Engineer: The target is S-adenosylmethionine decarboxylase from unclassified Alphaproteobacteria, possibly one domain of it.

Target sequence: MRNTLFPLDDVKKTFDYKKFEKEYFDLKSWGMQTSIDLKKCNPKITKSYNHLKQYLFDLCDIIEMTRFGEPTIITFGEADNVLGYSMTQFIETSLISGHFADETNSAFIDIFSCKVYDPMKAAIFTKTYFESQSCAIGVTFRD

Starting nanobody, with both chains numbered sequentially: DVQLVESGGGLVQPGGSLRLSCAASESIFRRPLMAWYRQGPGEQRELVAVIVGEKSTDYADSVKGRFTISRDNAKNMVYLLMSNLRPEDTAVYYCNRFDEDPWGQGTQVTVSS

Backbone model:
Amino acid sequence: MRNTLFPLDDVKKTFDYKKFEKEYFDLKSWGMQTSIDLKKCNPKITKSYNHLKQYLFDLCDIIEMTRFGEPTIITFGEADNVLGYSMTQFIETSLISGHFADETNSAFIDIFSCKVYDPMKAAIFTKTYFESQSCAIGVTFRD
Amino acid sequence: DVQLVESGGGLVQPGGSLRLSCAASESIFRRPLMAWYRQGPGEQRELVAVIVGEKSTDYADSVKGRFTISRDNAKNMVYLLMSNLRPEDTAVYYCNRFDEDPWGQGTQVTVSS
């Protein structure tokens, strides 16, 4: 079985965080992960070390996560189709990671935490921050 | 106390324009993301527009091209300029930090001939 991420515009039509949070606790989840795929981002933002650093700070503020240490943001990939920044930010409850593909102005971001957070807020903030034309989201409860 | 105060609503004819304002306490306004929501009669509250920082914005498809969100960080104000209004835009409009308590009272917009 293969799971795919779903268009943010479709998911947000039915998403209710109070219901989501209740399900998280009713299932006794250990944690959760949100995967966010962006297309057609603004390259002035995705290719900027300082904008990526600020994104991580603002994201953590928005989902109420405490950063642990400084983020790592480095250029990865020697092949044209994977070249771009990779980033990690440890948080007290796990980590955030992502990769930015310069060729397509795409972004692939994962937010993993053992503390529940609002994945819709995270995805809408992320899409808007990078000025992306489309966003897909997936959420997994971890056990 | 933390407060959000929406204003600028009213009765307007189809095709008309309104500018909504939102005054926020400094603690609320320091968030990087602010948004406008609306709730029509018998409907769930829906996201209309978001702004990150001073210039990065996004909109619901139903209002894209007609509505403009902006903010003035010096005055702790968020605005929603609504143009070419339609009857389906009738709702109570709220500004918020993004679906977080506290909520203001909202401001009523009614588009009717």

Analyst: The poses and effects discussed here are all computed by a structure prediction model, not measured, and real binding may differ.

Engineer: The first variant joins two CDR2 replacements, S56G/D58Q. How does it compare with the starting template?

Analyst: It ranks far worse, so the template stays as it is. In the template, the binder's S56 hydrogen-bonds to the target's E131, while the binder's D58 forms a salt bridge with K127 and packs against T128. With both replaced, the model no longer settles on a trustworthy pose. G has no side chain to offer E131, and Q has no charge to pair with K127, so either loss may matter; this pair cannot separate them.

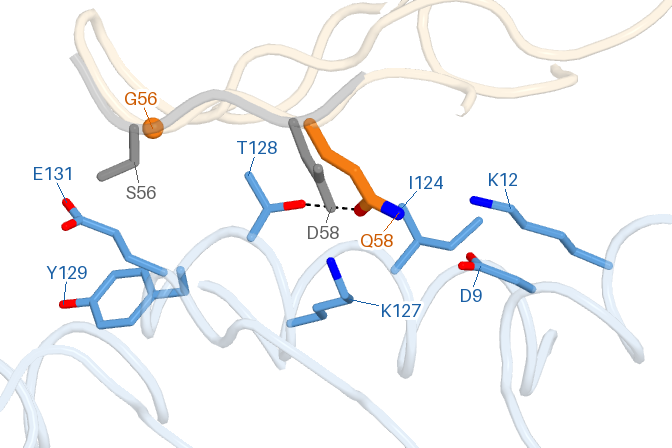
S56G/D58Q in close-up, with the old side chains gray, the new ones orange and target residues, including K127, T128 and E131, blue. These views use one predicted model apiece and draw its polar contacts as dashes; the text counts only contacts that most of the models share.

Engineer: What about R31K in CDR1 together with D58S in CDR2?

Analyst: This variant is predicted to be strongly harmful, and the template is kept. The binder's R31 forms a salt bridge with the target's E64, though it also sits near the like-charged K121. Its partner in the edit, D58, holds K127 and T128. No dependable pose remains to show what K31 or S58 does. K keeps the positive charge at 31 whereas S removes the negative one at 58, so the second change looks the more suspect, but that is only an inference.

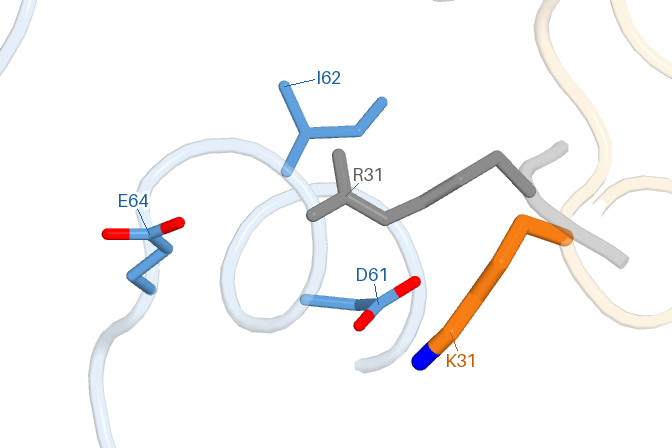
R31K, with the variant laid onto the earlier design's pose, near target residues D61, I62 and E64.

Engineer: Next is a single CDR2 replacement, E54N.

Analyst: It ranks far better and becomes the new template. E54 has no steady contact with the target. N54 packs against the target's Y129, and its side chain hydrogen-bonds to that residue's backbone. Nearby, the binder's P32 now packs on the target's D61 and S56 on E131. An uncharged, polar amide probably suits this spot better than an acid.

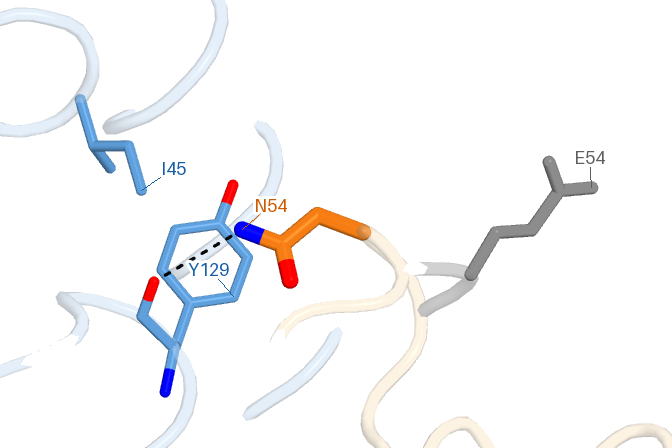
E54N, with the old binder laid onto the new pose, near target residues I45 and Y129.

Engineer: With N54 in the template, how does N54S do?

Analyst: Predicted binding weakens greatly, so N54 stays. S54 makes no steady contact, and the hydrogen bond to Y129 disappears. Packing elsewhere goes too: P32 on the target's D61, V52 on Y129 and S56 on E131. S is polar but shorter than N, and probably cannot reach as well.

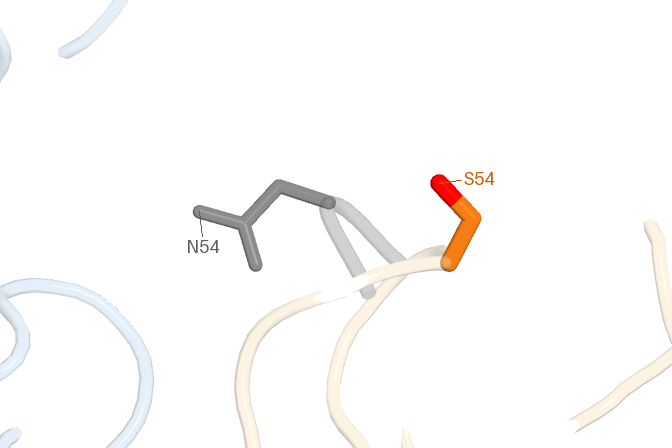
N54S, with the old binder laid onto the new pose and no target residue close enough to be drawn.

Engineer: And R30H, in CDR1?

Analyst: This one is predicted to be harmless: it ranks about the same, and the template keeps R30. The arginine has no steady contact in this template, and H30 only grazes the target's D61. The binder's E100 is also no longer listed close to the like-charged E64. With so little contact at position 30 before or after, a neutral result is unsurprising.

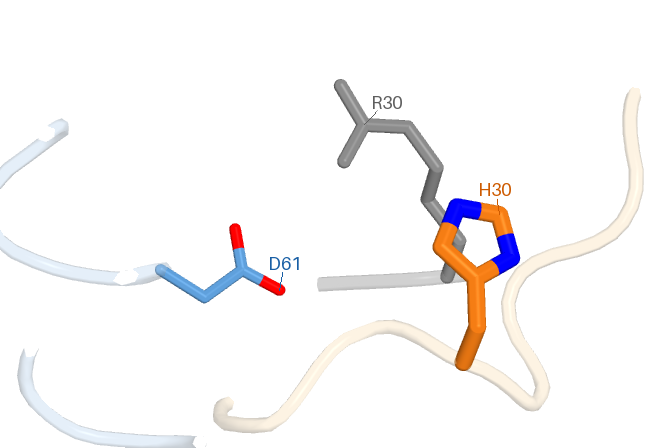
R30H beside the target's D61.

Engineer: Now L33V in CDR1 with E100W in CDR3.

Analyst: The pair ranks far worse, leaving the template unchanged. L33 packs on the target's I62 and F125. E100 packs on K121 and forms a salt bridge with it, despite lying near the like-charged E64. The variant has no reliable pose. V is a smaller hydrophobic residue than L, and W cannot replace E's charge; either could contribute, and the result does not say which dominates.

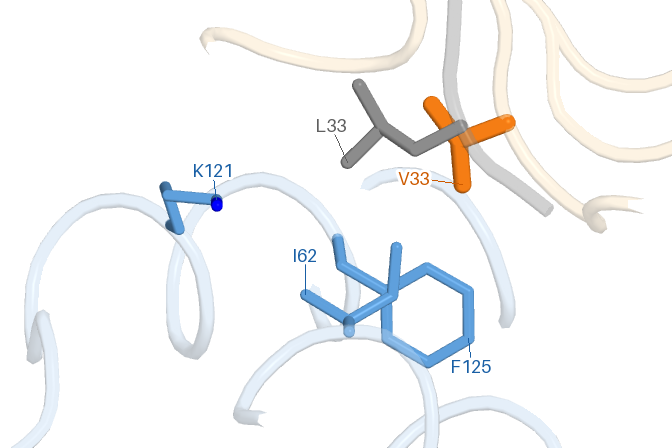
L33V near target residues I62, K121 and F125.

Engineer: What does F98P/E100Y do, with both replacements in CDR3?

Analyst: It is predicted to weaken binding badly, and the template stands. F98 packs its aromatic ring on the target's K121 and I124, next to the salt bridge from E100 to K121. Once again the pose is lost. P gives up the aromatic ring and Y the negative charge, which may explain the drop, though the two effects remain tangled.

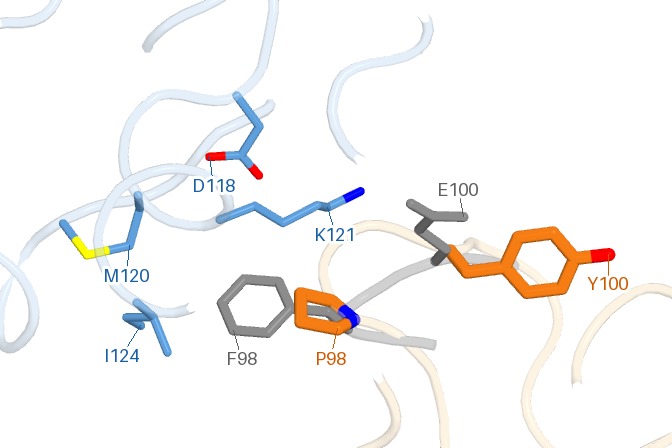
F98P/E100Y, with the variant laid onto the earlier design's pose, near target residues D118, M120, K121 and I124.

Engineer: Back in CDR2, consider N54Y/T57H.

Analyst: That variant ranks far worse, and the template keeps both original residues. N54 supplies the hydrogen bond and packing at Y129, while T57 only brushes the target's T128. The model offers no firm placement for the new pair. Y is much bulkier than N and may not fit where the amide does, but H57 could also play a part.

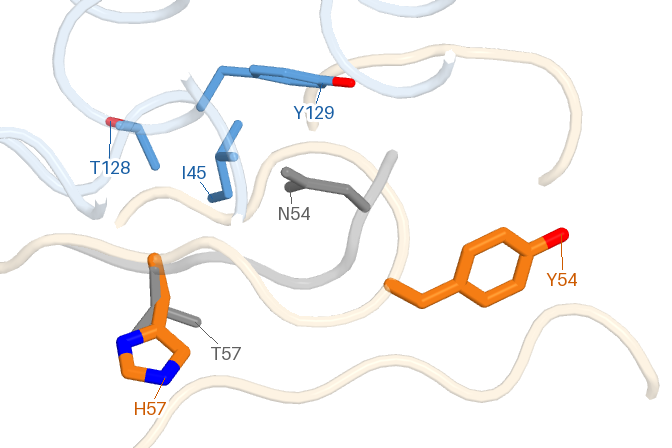
N54Y/T57H, with the variant laid onto the earlier design's pose, near target residues I45, T128 and Y129.

Engineer: Then P32I in CDR1 with D58H in CDR2?

Analyst: Predicted to be very harmful; neither replacement is kept. P32 packs on the target's D58, D61 and I62, and the binder's own D58 bridges to K127 and packs on T128. Neither set of contacts can be traced in the variant, whose pose is uncertain. H lacks D's negative charge, a plausible reason for the loss, but P32I has not been tested alone.

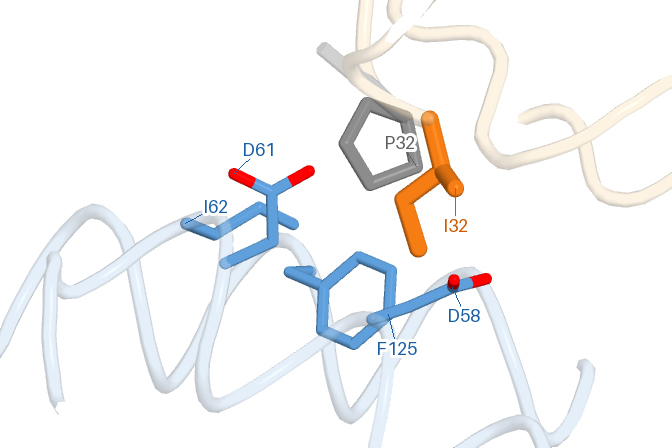
P32I, with the variant laid onto the earlier design's pose, near target residues D58, D61, I62 and F125.

Engineer: How does P32I fare when it comes with K55G in CDR2 instead?

Analyst: This variant ranks better, and both replacements enter the template. I32 packs on the same target residues as P32 did: D58, D61 and I62. Position 55 has no steady contact either way, and E100 again drops out of the list of residues near E64. I may give a fuller hydrophobic surface than P, but the contacts do not really explain the gain or divide it between the two. The result does show that I32 can be accommodated, which shifts suspicion in the previous variant towards D58H.

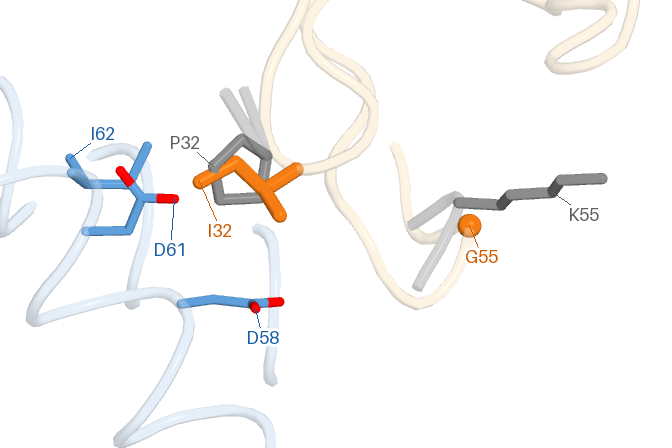
P32I/K55G near target residues D58, D61 and I62.

Engineer: On that template, what happens with N54V/S56Q?

Analyst: It ranks worse, so N54 and S56 remain. V54 has no steady contact, losing both the hydrogen bond and the packing at Y129. Q56 does find partners: it packs on the target's I45, T128, Y129 and E131, and its side chain hydrogen-bonds to the backbone of Y129, though the bond from S56 to E131 is gone. V cannot hydrogen-bond through its side chain, and Q56's new contacts apparently do not make up the difference.

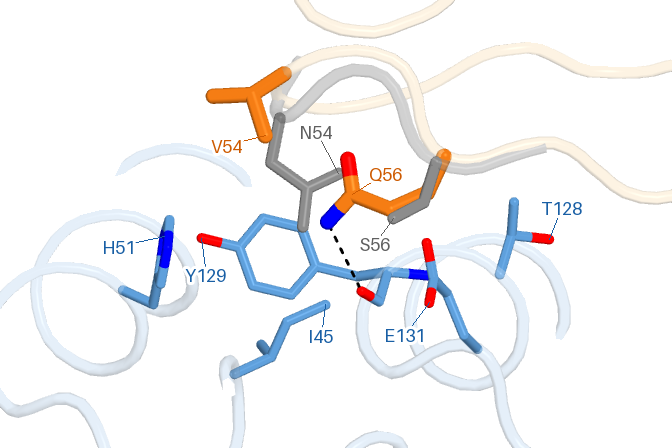
N54V/S56Q near target residues I45, H51, T128, Y129 and E131.

Engineer: D58Q, this time alone?

Analyst: Alone, it still ranks far worse, and D58 is retained. Q58 keeps its packing on the target's T128 but loses the salt bridge with K127. Since Q is similar in character but uncharged, the negative charge is probably what matters. This also shows that D58Q need not have had help from S56G to do harm in the first variant; the effect of S56G itself stays unknown.

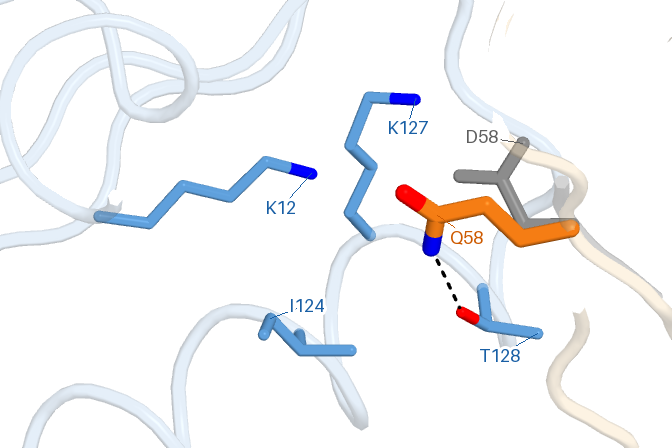
D58Q near target residues K12, I124, K127 and T128.

Engineer: What of R30K in CDR1 with N54F in CDR2?

Analyst: The pair is predicted to weaken binding, and the template does not change. R30 now lies near the like-charged K121, whereas K30 forms a salt bridge with the target's D61. F54, however, packs on the target's H51 and gives up N54's hydrogen bond and packing at Y129. F is aromatic but cannot replace the amide's hydrogen bond, which may outweigh any benefit from K30.

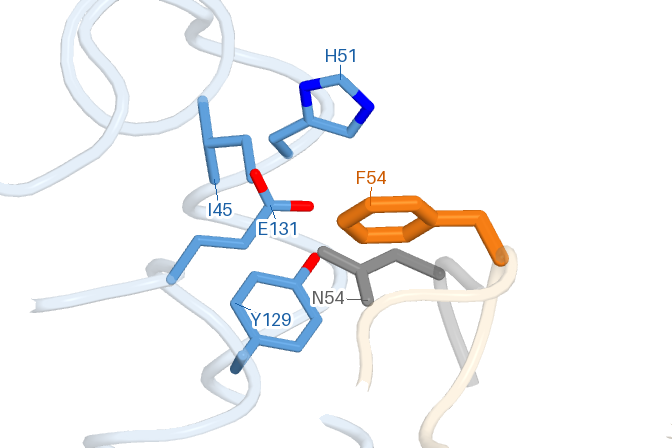
N54F near target residues I45, H51, Y129 and E131.

Engineer: Next, V50I in CDR2 with D101E in CDR3.

Analyst: It ranks better, and both replacements are carried forward. I50 packs on the target's T128 just as V50 did, and position 101 has no steady contact before or after. The visible changes are elsewhere: F98 adds packing on I62 and a hydrogen bond from its backbone to K121, while S56 loses its packing on T128. The slightly larger I may fill its spot better, but the pair leaves the credit unassigned.

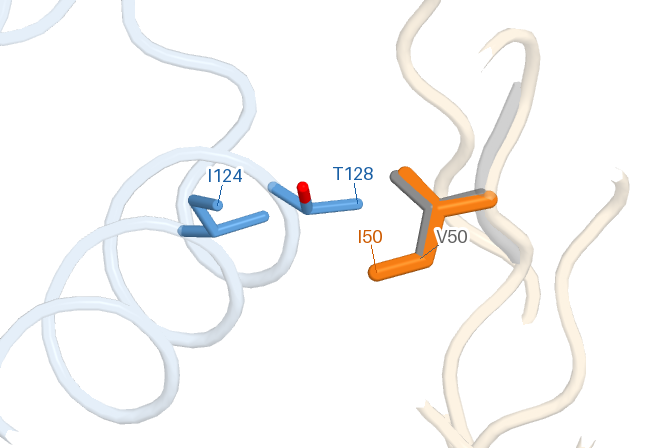
V50I near target residues I124 and T128.

Engineer: And N54D in CDR2 with D99Y in CDR3?

Analyst: This variant ranks far worse, and the template is unchanged. N54 is still bonded to and packed on Y129, while D99 merely grazes the target's K121. Neither new residue has a dependable placement. D is close to N in size but brings a negative charge in place of the neutral amide, a possible cause, with D99Y as an unresolved second one.

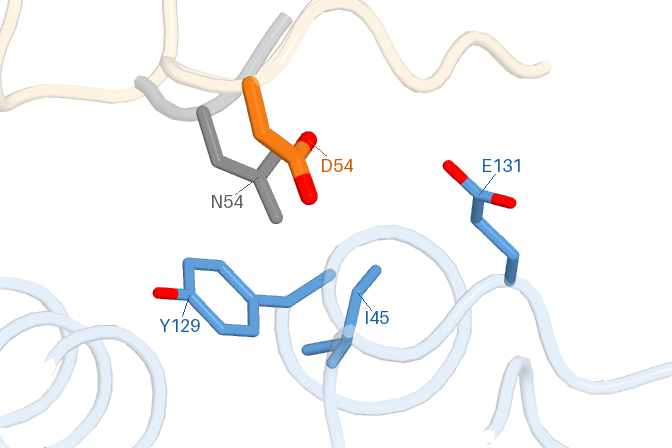
N54D near target residues I45, Y129 and E131.

Engineer: Which design stands at the end, and how does it differ from the start?

Analyst: The best is the template with V50I/D101E added. It carries P32I, V50I, E54N, K55G and D101E, and ranks far better than the starting design.

Final nanobody: DVQLVESGGGLVQPGGSLRLSCAASESIFRRILMAWYRQGPGEQRELVAIIVGNGSTDYADSVKGRFTISRDNAKNMVYLLMSNLRPEDTAVYYCNRFDEEPWGQGTQVTVSS

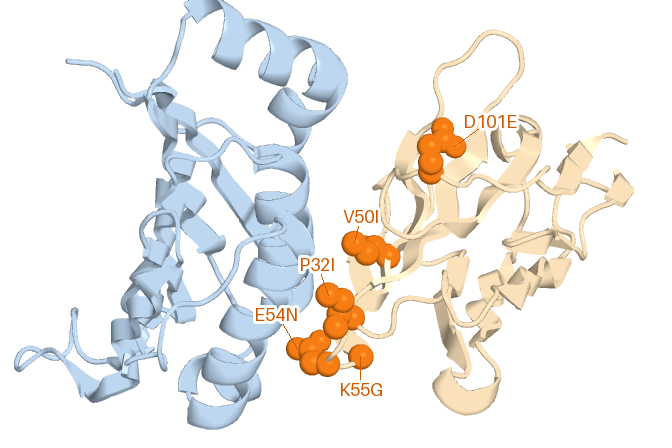
The whole final complex, with the target pale blue, the binder pale orange and the side chains that differ from the start shown as orange spheres.

Engineer: What does this target want from a binder?

Analyst: The predictions favor a negative charge at binder position 58, facing the target's K127. Q alone is very harmful there, and the variants containing S or H also fail. At 54 they favor N, which reaches Y129: E and S do worse in direct comparisons, and the variants carrying V, F, Y or D all rank lower, though with other changes present.

Around these, the model favors hydrophobic side chains: I at 32 against the target's D58, D61 and I62, I at 50 on T128, L at 33 on I62, and F at 98 on I62, K121 and I124. E100 adds a salt bridge with K121, and S56 a hydrogen bond to E131. Support for these positions is less certain, because their replacements are tested only in pairs. Position 30 is more forgiving, as H is harmless there.

What to avoid, on this evidence, is removing the charge at 58 or trading N54 for a shorter, bulkier, purely hydrophobic or acidic side chain. New contacts alone are no guarantee either, as Q56 shows.